The target was phosphotransferase enzyme IIB component GlvB (PTS EIIB type-1 domain) from Shigella flexneri.

Target sequence: LDQAAGILQALGGVGNISSINNCATRLRIALHDMSQTLDDEVFKKLGAHGVFRSGDAIQVIIGLHVSQLREQLDSLINSHQSA

Starting antibody Fv, each chain numbered sequentially: VH: EVQLVESGGGLVQPGGSLRLSCAASGFTFSSSWMNWVRQAPGKGLEWVGEIHSSKRGGTTHYAESVKGRFTISRDDSKNSLYLQMNSLKTEDTAVYYCARGIIIIRDGRVTSFYFDPWGQGTTVTVSS VL: DIVMTQTPLSLSVTPGQPASISCKSSQSLLDDDGTENLNWVLQKPGQSPQRLIYEASNLESGVPDRFSGSGSGTDFTLKISRVEAEDVGVYYCMQWSSGLTFGQGTKLEIK

Backbone model:
């Protein structure tokens, strides 16, 4: 839960996220503005094994729990938007 | 020389608690991503949870079946991994393995994911 | 969670004969980059598990070429062209597409 909130902040907040999903061990996020993301070391201190940026997409390598983390992120995004 | 040795298994009643230990040697434990995996009698392997190195926040994650009841911790000064098991159920009966997780990333992609090494396991029996 | 279903759960094979093990996942294991996030693992008696096949069809270094893996999406097969005595143990398929789950295991025995 703290991990999800931290990653959301490191991505530039709810408003910066265009879409989010996951594969295997990675979060895959499309962003509106890559410059709003925090440094790779912030993601790593939040549990990421690595961060890869390409265009408007960012991939955060999380590990075995990535789908649970994506669901938590979805929940945080949805609760922010529906309020 | 890379070794993991579990200990602390035993017989415990439902609702009881037990603490497992995993002693590591032959690698830099403080940088490691560590996991617990269990195998119920006559059943397959089940991932229990993980703990990351302190450089990665020391974060823990758990399988839904044990979340809220089990706690993983580490003591890097003793090269030791722990599993605190509370509110044990008969379904928790299993051989418990500790395992070092290996993830290899090249060009922004995971090219390998596996456990190496595994310990030999310690048996936990939850029974009246 | 992704459920992995193996068949058969037990297999008794005459040495030199083939063996085949099926693994079915409840969801596709195909990653966005075309990778199948399925491994085959063998746990020999008294030993820790070892990886045999990664990404559904790739042989791990040091694994004899009588082992092969195939399949895609939700249906996967491990084949041993000629079973040898050292092949005894429990074979698991393992997915890492969403969390990590194993099949129930297939115990291979020599008869």
């Amino acid at each position: 839960l703290d991990q999800a909130a931290g990653i959301l902040q490191a991505l530039g907040g709810v408003g910066n996220i265009s879409s989010i999903n996951n594969c295997a061990t990675r979060l895959r996020i499309a962003l509106h503005d890559m410059s709003q993301t925090l440094d790779d070391e912030v993601f790593k201190k939040l549990g990421a094994h690595g961060v890869f940026r390409s265009g408007d997409a960012i991939q955060v390598i999380i590990g075995l729990h990535v789908s649970q983390l994506r669901e938590q992120l979805d929940s945080l995004i949805n609760s922010h938007q529906s309020a | 020389e890379v070794q993991l040795v579990e200990s602390g298994g035993g017989l415990v009643q439902p609702g009881g608690s037990l603490r497992l230990s995993c002693a590591a040697s032959g690698f830099t434990f403080s940088s490691s991503w560590m996991n617990w995996v269990r195998q119920a009698p006559g059943k397959g392997l089940e991932w229990v949870g993980e703990i990351h190195s302190s450089k990665r926040g020391g974060t823990t994650h758990y399988a839904e079946s044990v979340k809220g009841r089990f706690t993983i911790s580490r003591d890097d000064s003793k090269n030791s991994l722990y599993l605190q098991m509370n509110s044990l159920k008969t379904e928790d009966t299993a051989v418990y393995y500790c395992a070092r997780g290996i993830i290899i990333i090249r060009d922004g992609r995971v090219t390998s994911f596996y456990f190496d090494p595994w310990g030999q396991g310690t048996t936990v029996t939850v029974s009246s | 969670d992704i459920v992995m279903t193996q068949t058969p759960l037990s297999l008794s094979v005459t040495p030199g004969q083939p063996a085949s093990i099926s693994c079915k996942s409840s969801q596709s294991l195909l990653d966005d980059d075309g990778t199948e996030n399925l491994n085959w693992v063998l746990q020999k008696p008294g030993q820790s598990p070892q990886r045999l096949i990664y990404e559904a069809s790739n042989l791990e270094s040091g694994v004899p070429d009588r082992f092969s893996g195939s399949g895609s999406g939700t249906d996967f097969t491990l084949k041993i062209s000629r079973v040898e005595a050292e092949d005894v143990g429990v074979y698991y398929c393992m997915q890492w597409s969403s969390g990590l789950t194993f099949g129930q295991g297939t115990k291979l025995e020599i008869k």

All structures and outcomes here were predicted, and none was measured.

## Design 1

Light-chain S97Y+G99F decreased predicted affinity relative to the starting Fv, the initial template. In CDR-L3, S97 and G99 had formed main-chain hydrogen bonds with target A24 and L64, respectively. Aromatic rings may have crowded this close approach, but the new complex could not be modelled reliably.

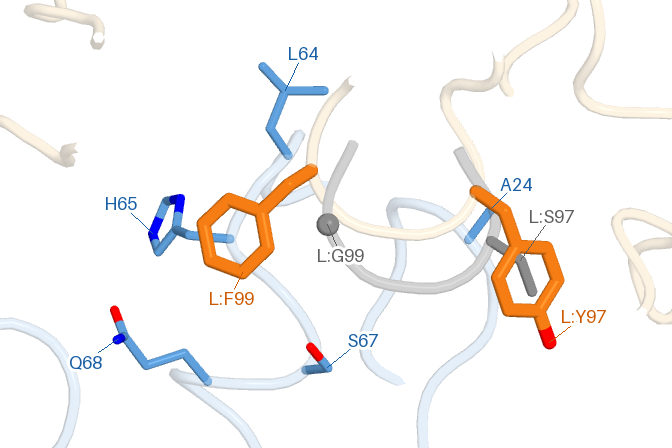
Light-chain G99F+S97Y near target A24, L64 and H65, with old side chains gray, new ones orange and target residues blue. Only one of the repeated predictions is pictured each time, with dashes for its possible hydrogen bonds; the description keeps to bonds found in a majority of the models.

## Design 2

Heavy-chain W33H+I103M with light-chain S97A left predicted affinity essentially unchanged. Heavy-chain H33 gained a hydrogen bond to target H49 but lacked tryptophan's contact with L64, while M103 lay against H49 as isoleucine had. Light-chain A97 lost the backbone bond to target A24, and heavy-chain H61 lost its bonds to target Q3 and H65. Gains and losses may have cancelled.

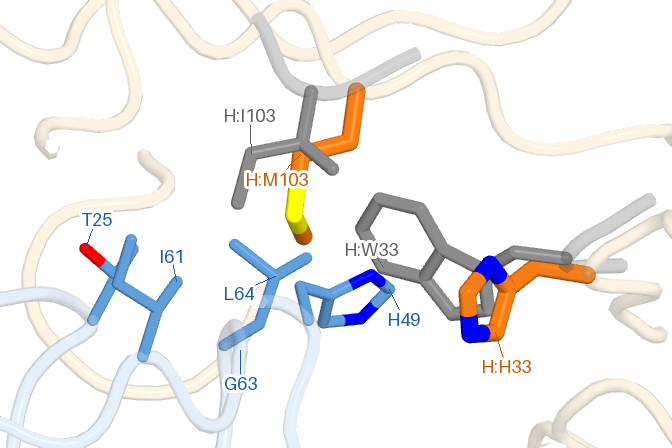
Heavy-chain I103M+W33H beside target H49, I61 and L64.

## Design 3

Predicted affinity was lower with heavy-chain N35L and light-chain G99Q+L100V. All three original residues had met target L64: N35 marginally, G99 through its backbone and L100 by nonpolar packing. The swaps may have distorted the space around that leucine, although no dependable structure emerged to show this.

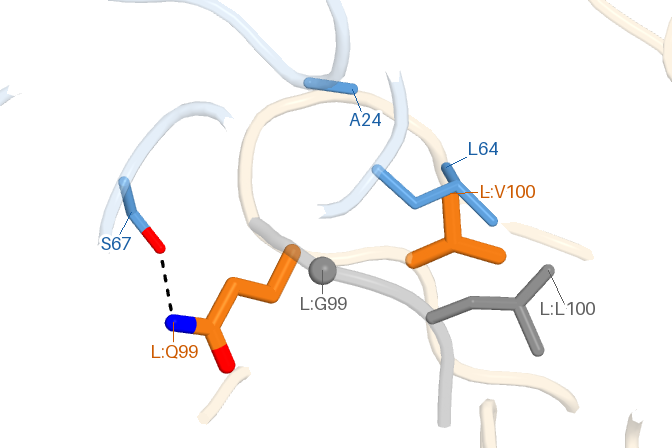
Light-chain G99Q+L100V with target A24, L64 and S67.

## Design 4

Heavy-chain R56Q+I105M with light-chain D31W was predicted to impair binding. Heavy-chain R56 had hydrogen-bonded to the backbone of target G47 and A48, and I105 had rested against target H49 and I61. Light-chain D31 had formed a salt bridge with target R26, which tryptophan cannot supply. The new binding mode was uncertain, and no swap could be singled out.

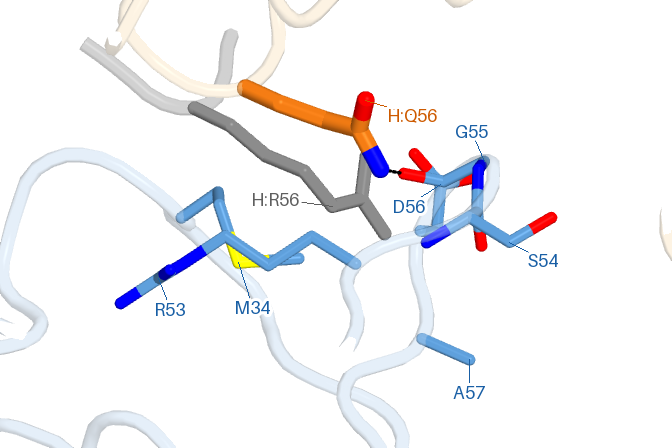
Heavy-chain R56Q near target M34, R53 and D56, with the old binder superimposed on the new pose.

## Design 5

Heavy-chain R56Y with light-chain S97A+S98K decreased predicted affinity slightly. Light-chain S98 had hydrogen-bonded to target S67, a short polar link that a long lysine might not reproduce. The design could not be placed with confidence, so this explanation remained tentative.

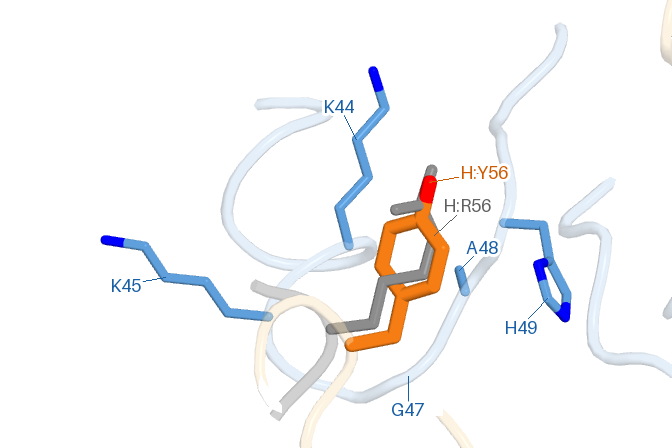
Heavy-chain R56Y alongside target K44, G47 and H49.

## Design 6

With heavy-chain H52Y+R56Y+D107G, predicted affinity decreased. H52 and R56 had both leaned on target H49, whereas D107 had no persistent partner. Two tyrosines may have been hard to accommodate together in CDR-H2, but their contacts were unresolved.

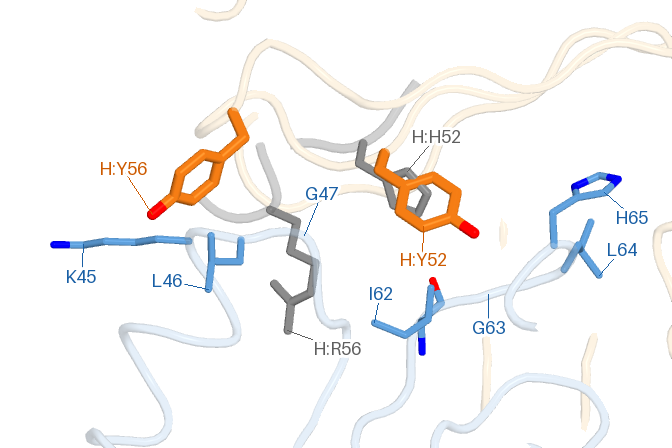
Heavy-chain R56Y+H52Y near target G47, I62 and H65, with the old binder overlaid on the new pose.

## Design 7

Heavy-chain W33Y+F115W with light-chain S98Y gave lower predicted affinity. Heavy-chain W33 had covered target H49 and L64, F115 had only grazed L64, and light-chain S98 had bonded to target S67. Resizing the rings around L64 or replacing the serine could have been responsible; the model was too uncertain to tell.

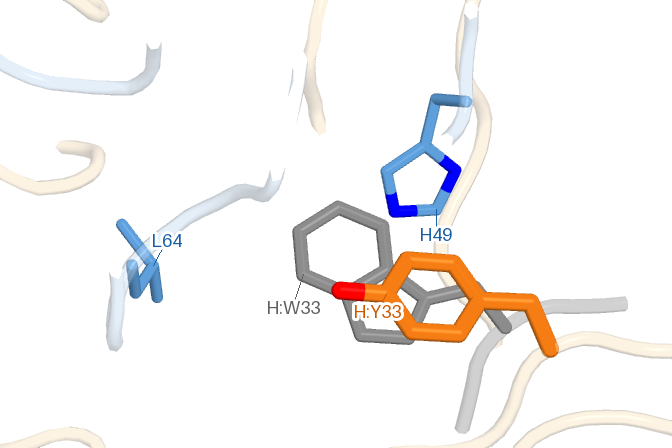
Heavy-chain W33Y next to target H49 and L64.

## Design 8

Heavy-chain W33N+R56Y with light-chain S98K had little effect on predicted affinity. The swaps removed the large ring that had spanned target H49 and L64, and altered the partners of target G47 and S67. With no trustworthy geometry for the design, contacts could not explain this tolerance.

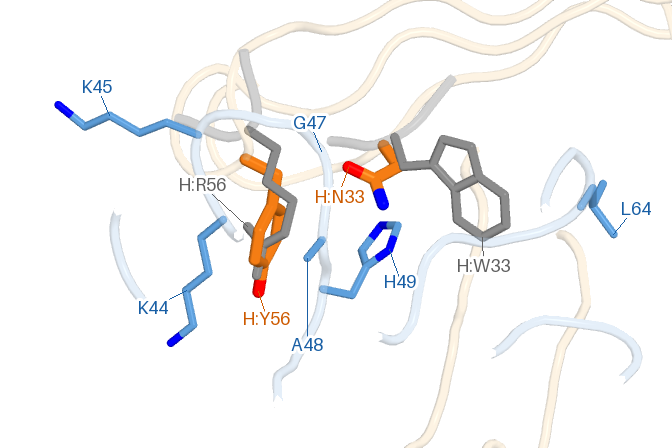
Heavy-chain R56Y+W33N with target K44, G47, H49 and L64.

## Design 9

Predicted affinity stayed about the same with heavy-chain H52K+S54K and light-chain S97A. Heavy-chain K52 hydrogen-bonded to target H49 and the backbone of G47 and I62, while K54 found no lasting partner. Bonds from heavy-chain E50 to target H65, heavy-chain G57 to target K45 and light-chain residue 97 to target A24 disappeared, possibly offsetting the gains.

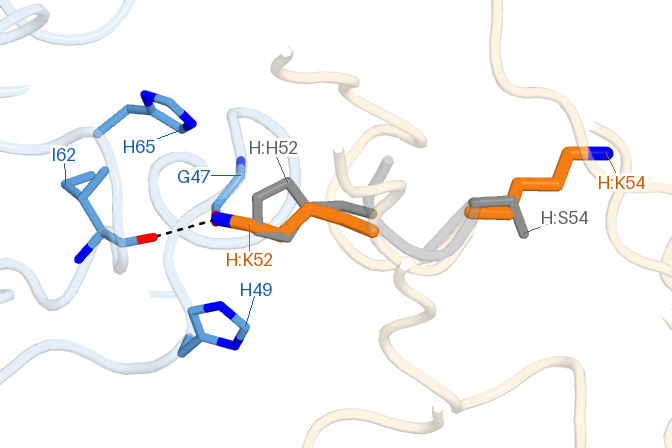
Heavy-chain H52K+S54K with target G47, H49, I62 and H65.

## Design 10

Heavy-chain R56Y+G108R+F113L made no appreciable difference to predicted affinity. R108 reached target F52 and the R53 backbone, and L113 touched target T25 as well as L64. However, Y56 lay against target K44 without arginine's bonds to G47 and A48, so a looser CDR-H2 may have balanced a closer CDR-H3. The starting Fv remained the template.

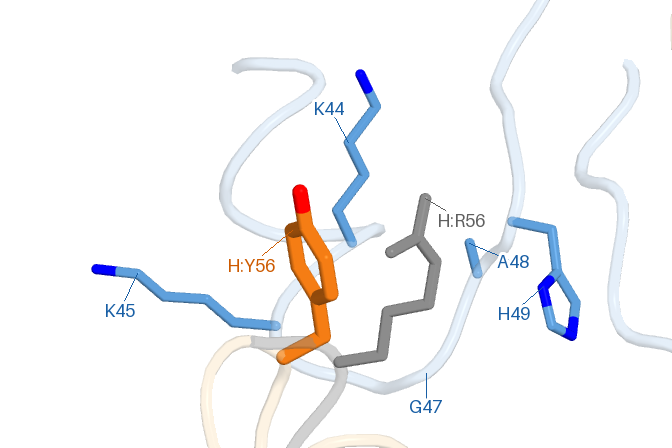
Heavy-chain R56Y beside target K44, K45, G47 and A48.

## Design 11

Heavy-chain H52F+G108R with light-chain N37V increased predicted affinity slightly, and this design became the template. Heavy-chain F52 kept histidine's contact with target H49 and added G47 and H65. Where glycine had offered no side chain, R108 lay against target F52 and hydrogen-bonded to the R53 backbone. Light-chain residue 37 still only brushed target A24, making the broader heavy-chain packing the likelier cause.

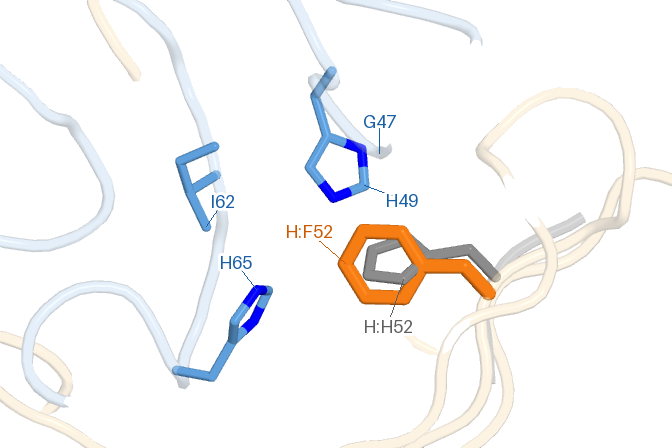
Heavy-chain H52F among target G47, H49, I62 and H65.

## Design 12

Heavy-chain I105T+R108D with light-chain D31I lowered predicted affinity. Heavy-chain I105 had contacted target H49, F52 and I61, and R108 had also covered target F52; shorter polar side chains probably suited this surface less well. Isoleucine also could not maintain the salt bridge from light-chain D31 to target R26. No reliable model was available to check either inference.

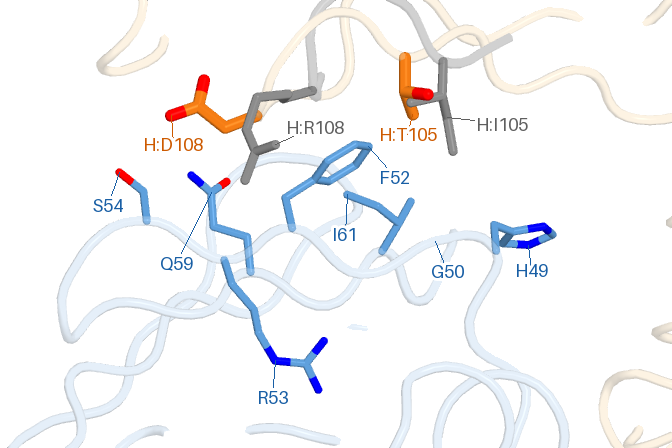
Heavy-chain R108D+I105T near target H49, F52, R53 and I61.

## Design 13

Heavy-chain W33H+R56Y+I103M was predicted to improve binding greatly, and all three swaps entered the template. H33 exchanged tryptophan's packing for a hydrogen bond to target H49, which M103 continued to touch. Y56 spread across target K44, G47, A48 and H49, retaining the main-chain bond to G47 though not arginine's bond to A48.

Each swap had appeared earlier without a net gain, and in design 10 the tyrosine had reached only target K44. A cooperative fit around target H49, perhaps helped by heavy-chain F52, was therefore plausible, although no swap was tested alone.

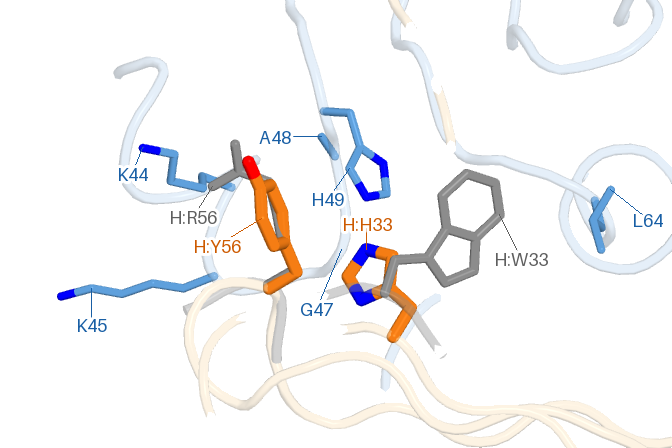
Heavy-chain R56Y+W33H with target K44, G47, A48 and H49.

## Design 14

Predicted affinity was lower for heavy-chain Y56F+R108E with light-chain G99W, and the template was retained. Heavy-chain F56 reproduced the tyrosine's contacts, and E108 still touched target F52 while its backbone bonded to target R26. Light-chain W99 kept the main-chain bond to target L64 and added packing against H65 and Q68. Heavy-chain K55 lost contact with target K44, as did light-chain D32 with target C23, but the contacts offered no clear explanation.

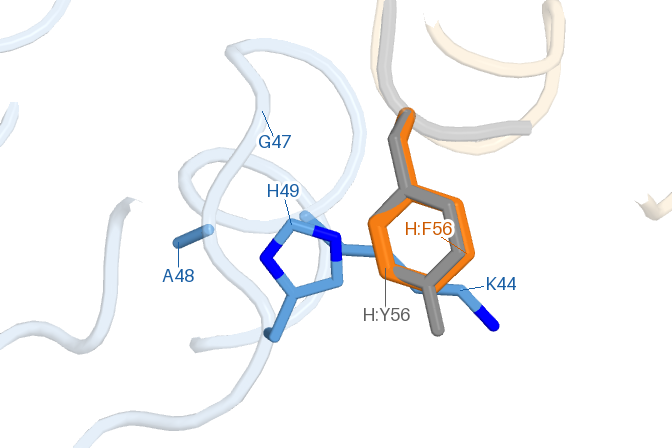
Heavy-chain Y56F alongside target K44, G47, A48 and H49.

## Design 15

Heavy-chain F113L with light-chain S97A gave higher predicted affinity, and both swaps were kept. L113 met target L64 as phenylalanine had. Light-chain S97 was by now only grazing target A24, so alanine sacrificed no bond, unlike in designs 2 and 9. Leucine may have fitted more comfortably, but the unchanged contacts did not account for the gain.

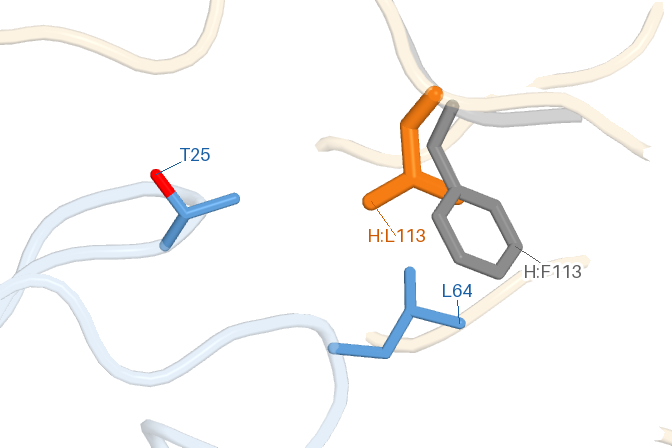
Heavy-chain F113L next to target T25 and L64.

## Best design

Design 15 was the best overall, with far higher predicted affinity than the starting Fv and an interface modelled with moderate confidence. It carried heavy-chain W33H+H52F+R56Y+I103M+G108R+F113L and light-chain N37V+S97A.

Final sequence: VH: EVQLVESGGGLVQPGGSLRLSCAASGFTFSSSHMNWVRQAPGKGLEWVGEIFSSKYGGTTHYAESVKGRFTISRDDSKNSLYLQMNSLKTEDTAVYYCARGIMIIRDRRVTSLYFDPWGQGTTVTVSS VL: DIVMTQTPLSLSVTPGQPASISCKSSQSLLDDDGTEVLNWVLQKPGQSPQRLIYEASNLESGVPDRFSGSGSGTDFTLKISRVEAEDVGVYYCMQWASGLTFGQGTKLEIK

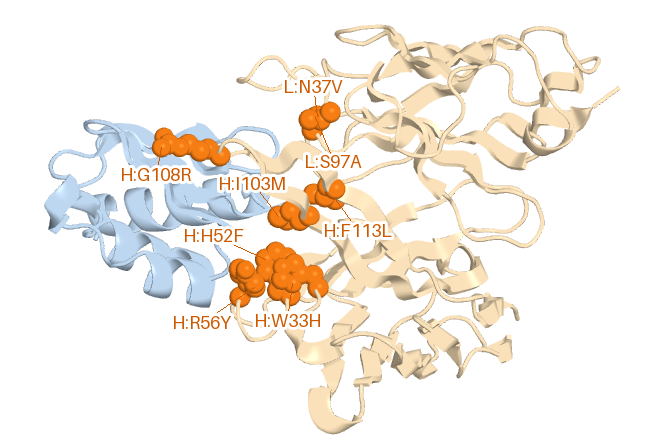
The whole final complex, with the target pale blue, the binder pale orange and side chains that differ from the start as orange spheres.

## What the predictions favored

The predictions favored enclosing target H49 and the neighboring G47 and A48 with a matched set of heavy-chain residues: a hydrogen-bonding histidine at 33, aromatic rings at 52 and 56, and nonpolar side chains at 103 and 105. Target L64 was met by hydrophobic heavy-chain W47 and L113 and light-chain L100, and target F52 by the long side chain of heavy-chain R108. Light-chain W96 covered target T25, while acidic D31 and D32 engaged target C23 and A24 and the basic R26 and R28, with D32 supplying the final salt bridges.

The predictions disfavored designs that enlarged light-chain G99, placed an acid at heavy-chain 108, or replaced light-chain D31 with a hydrophobic residue while also changing heavy-chain I105. Because every design combined swaps, these preferences applied to combinations more firmly than to any single residue.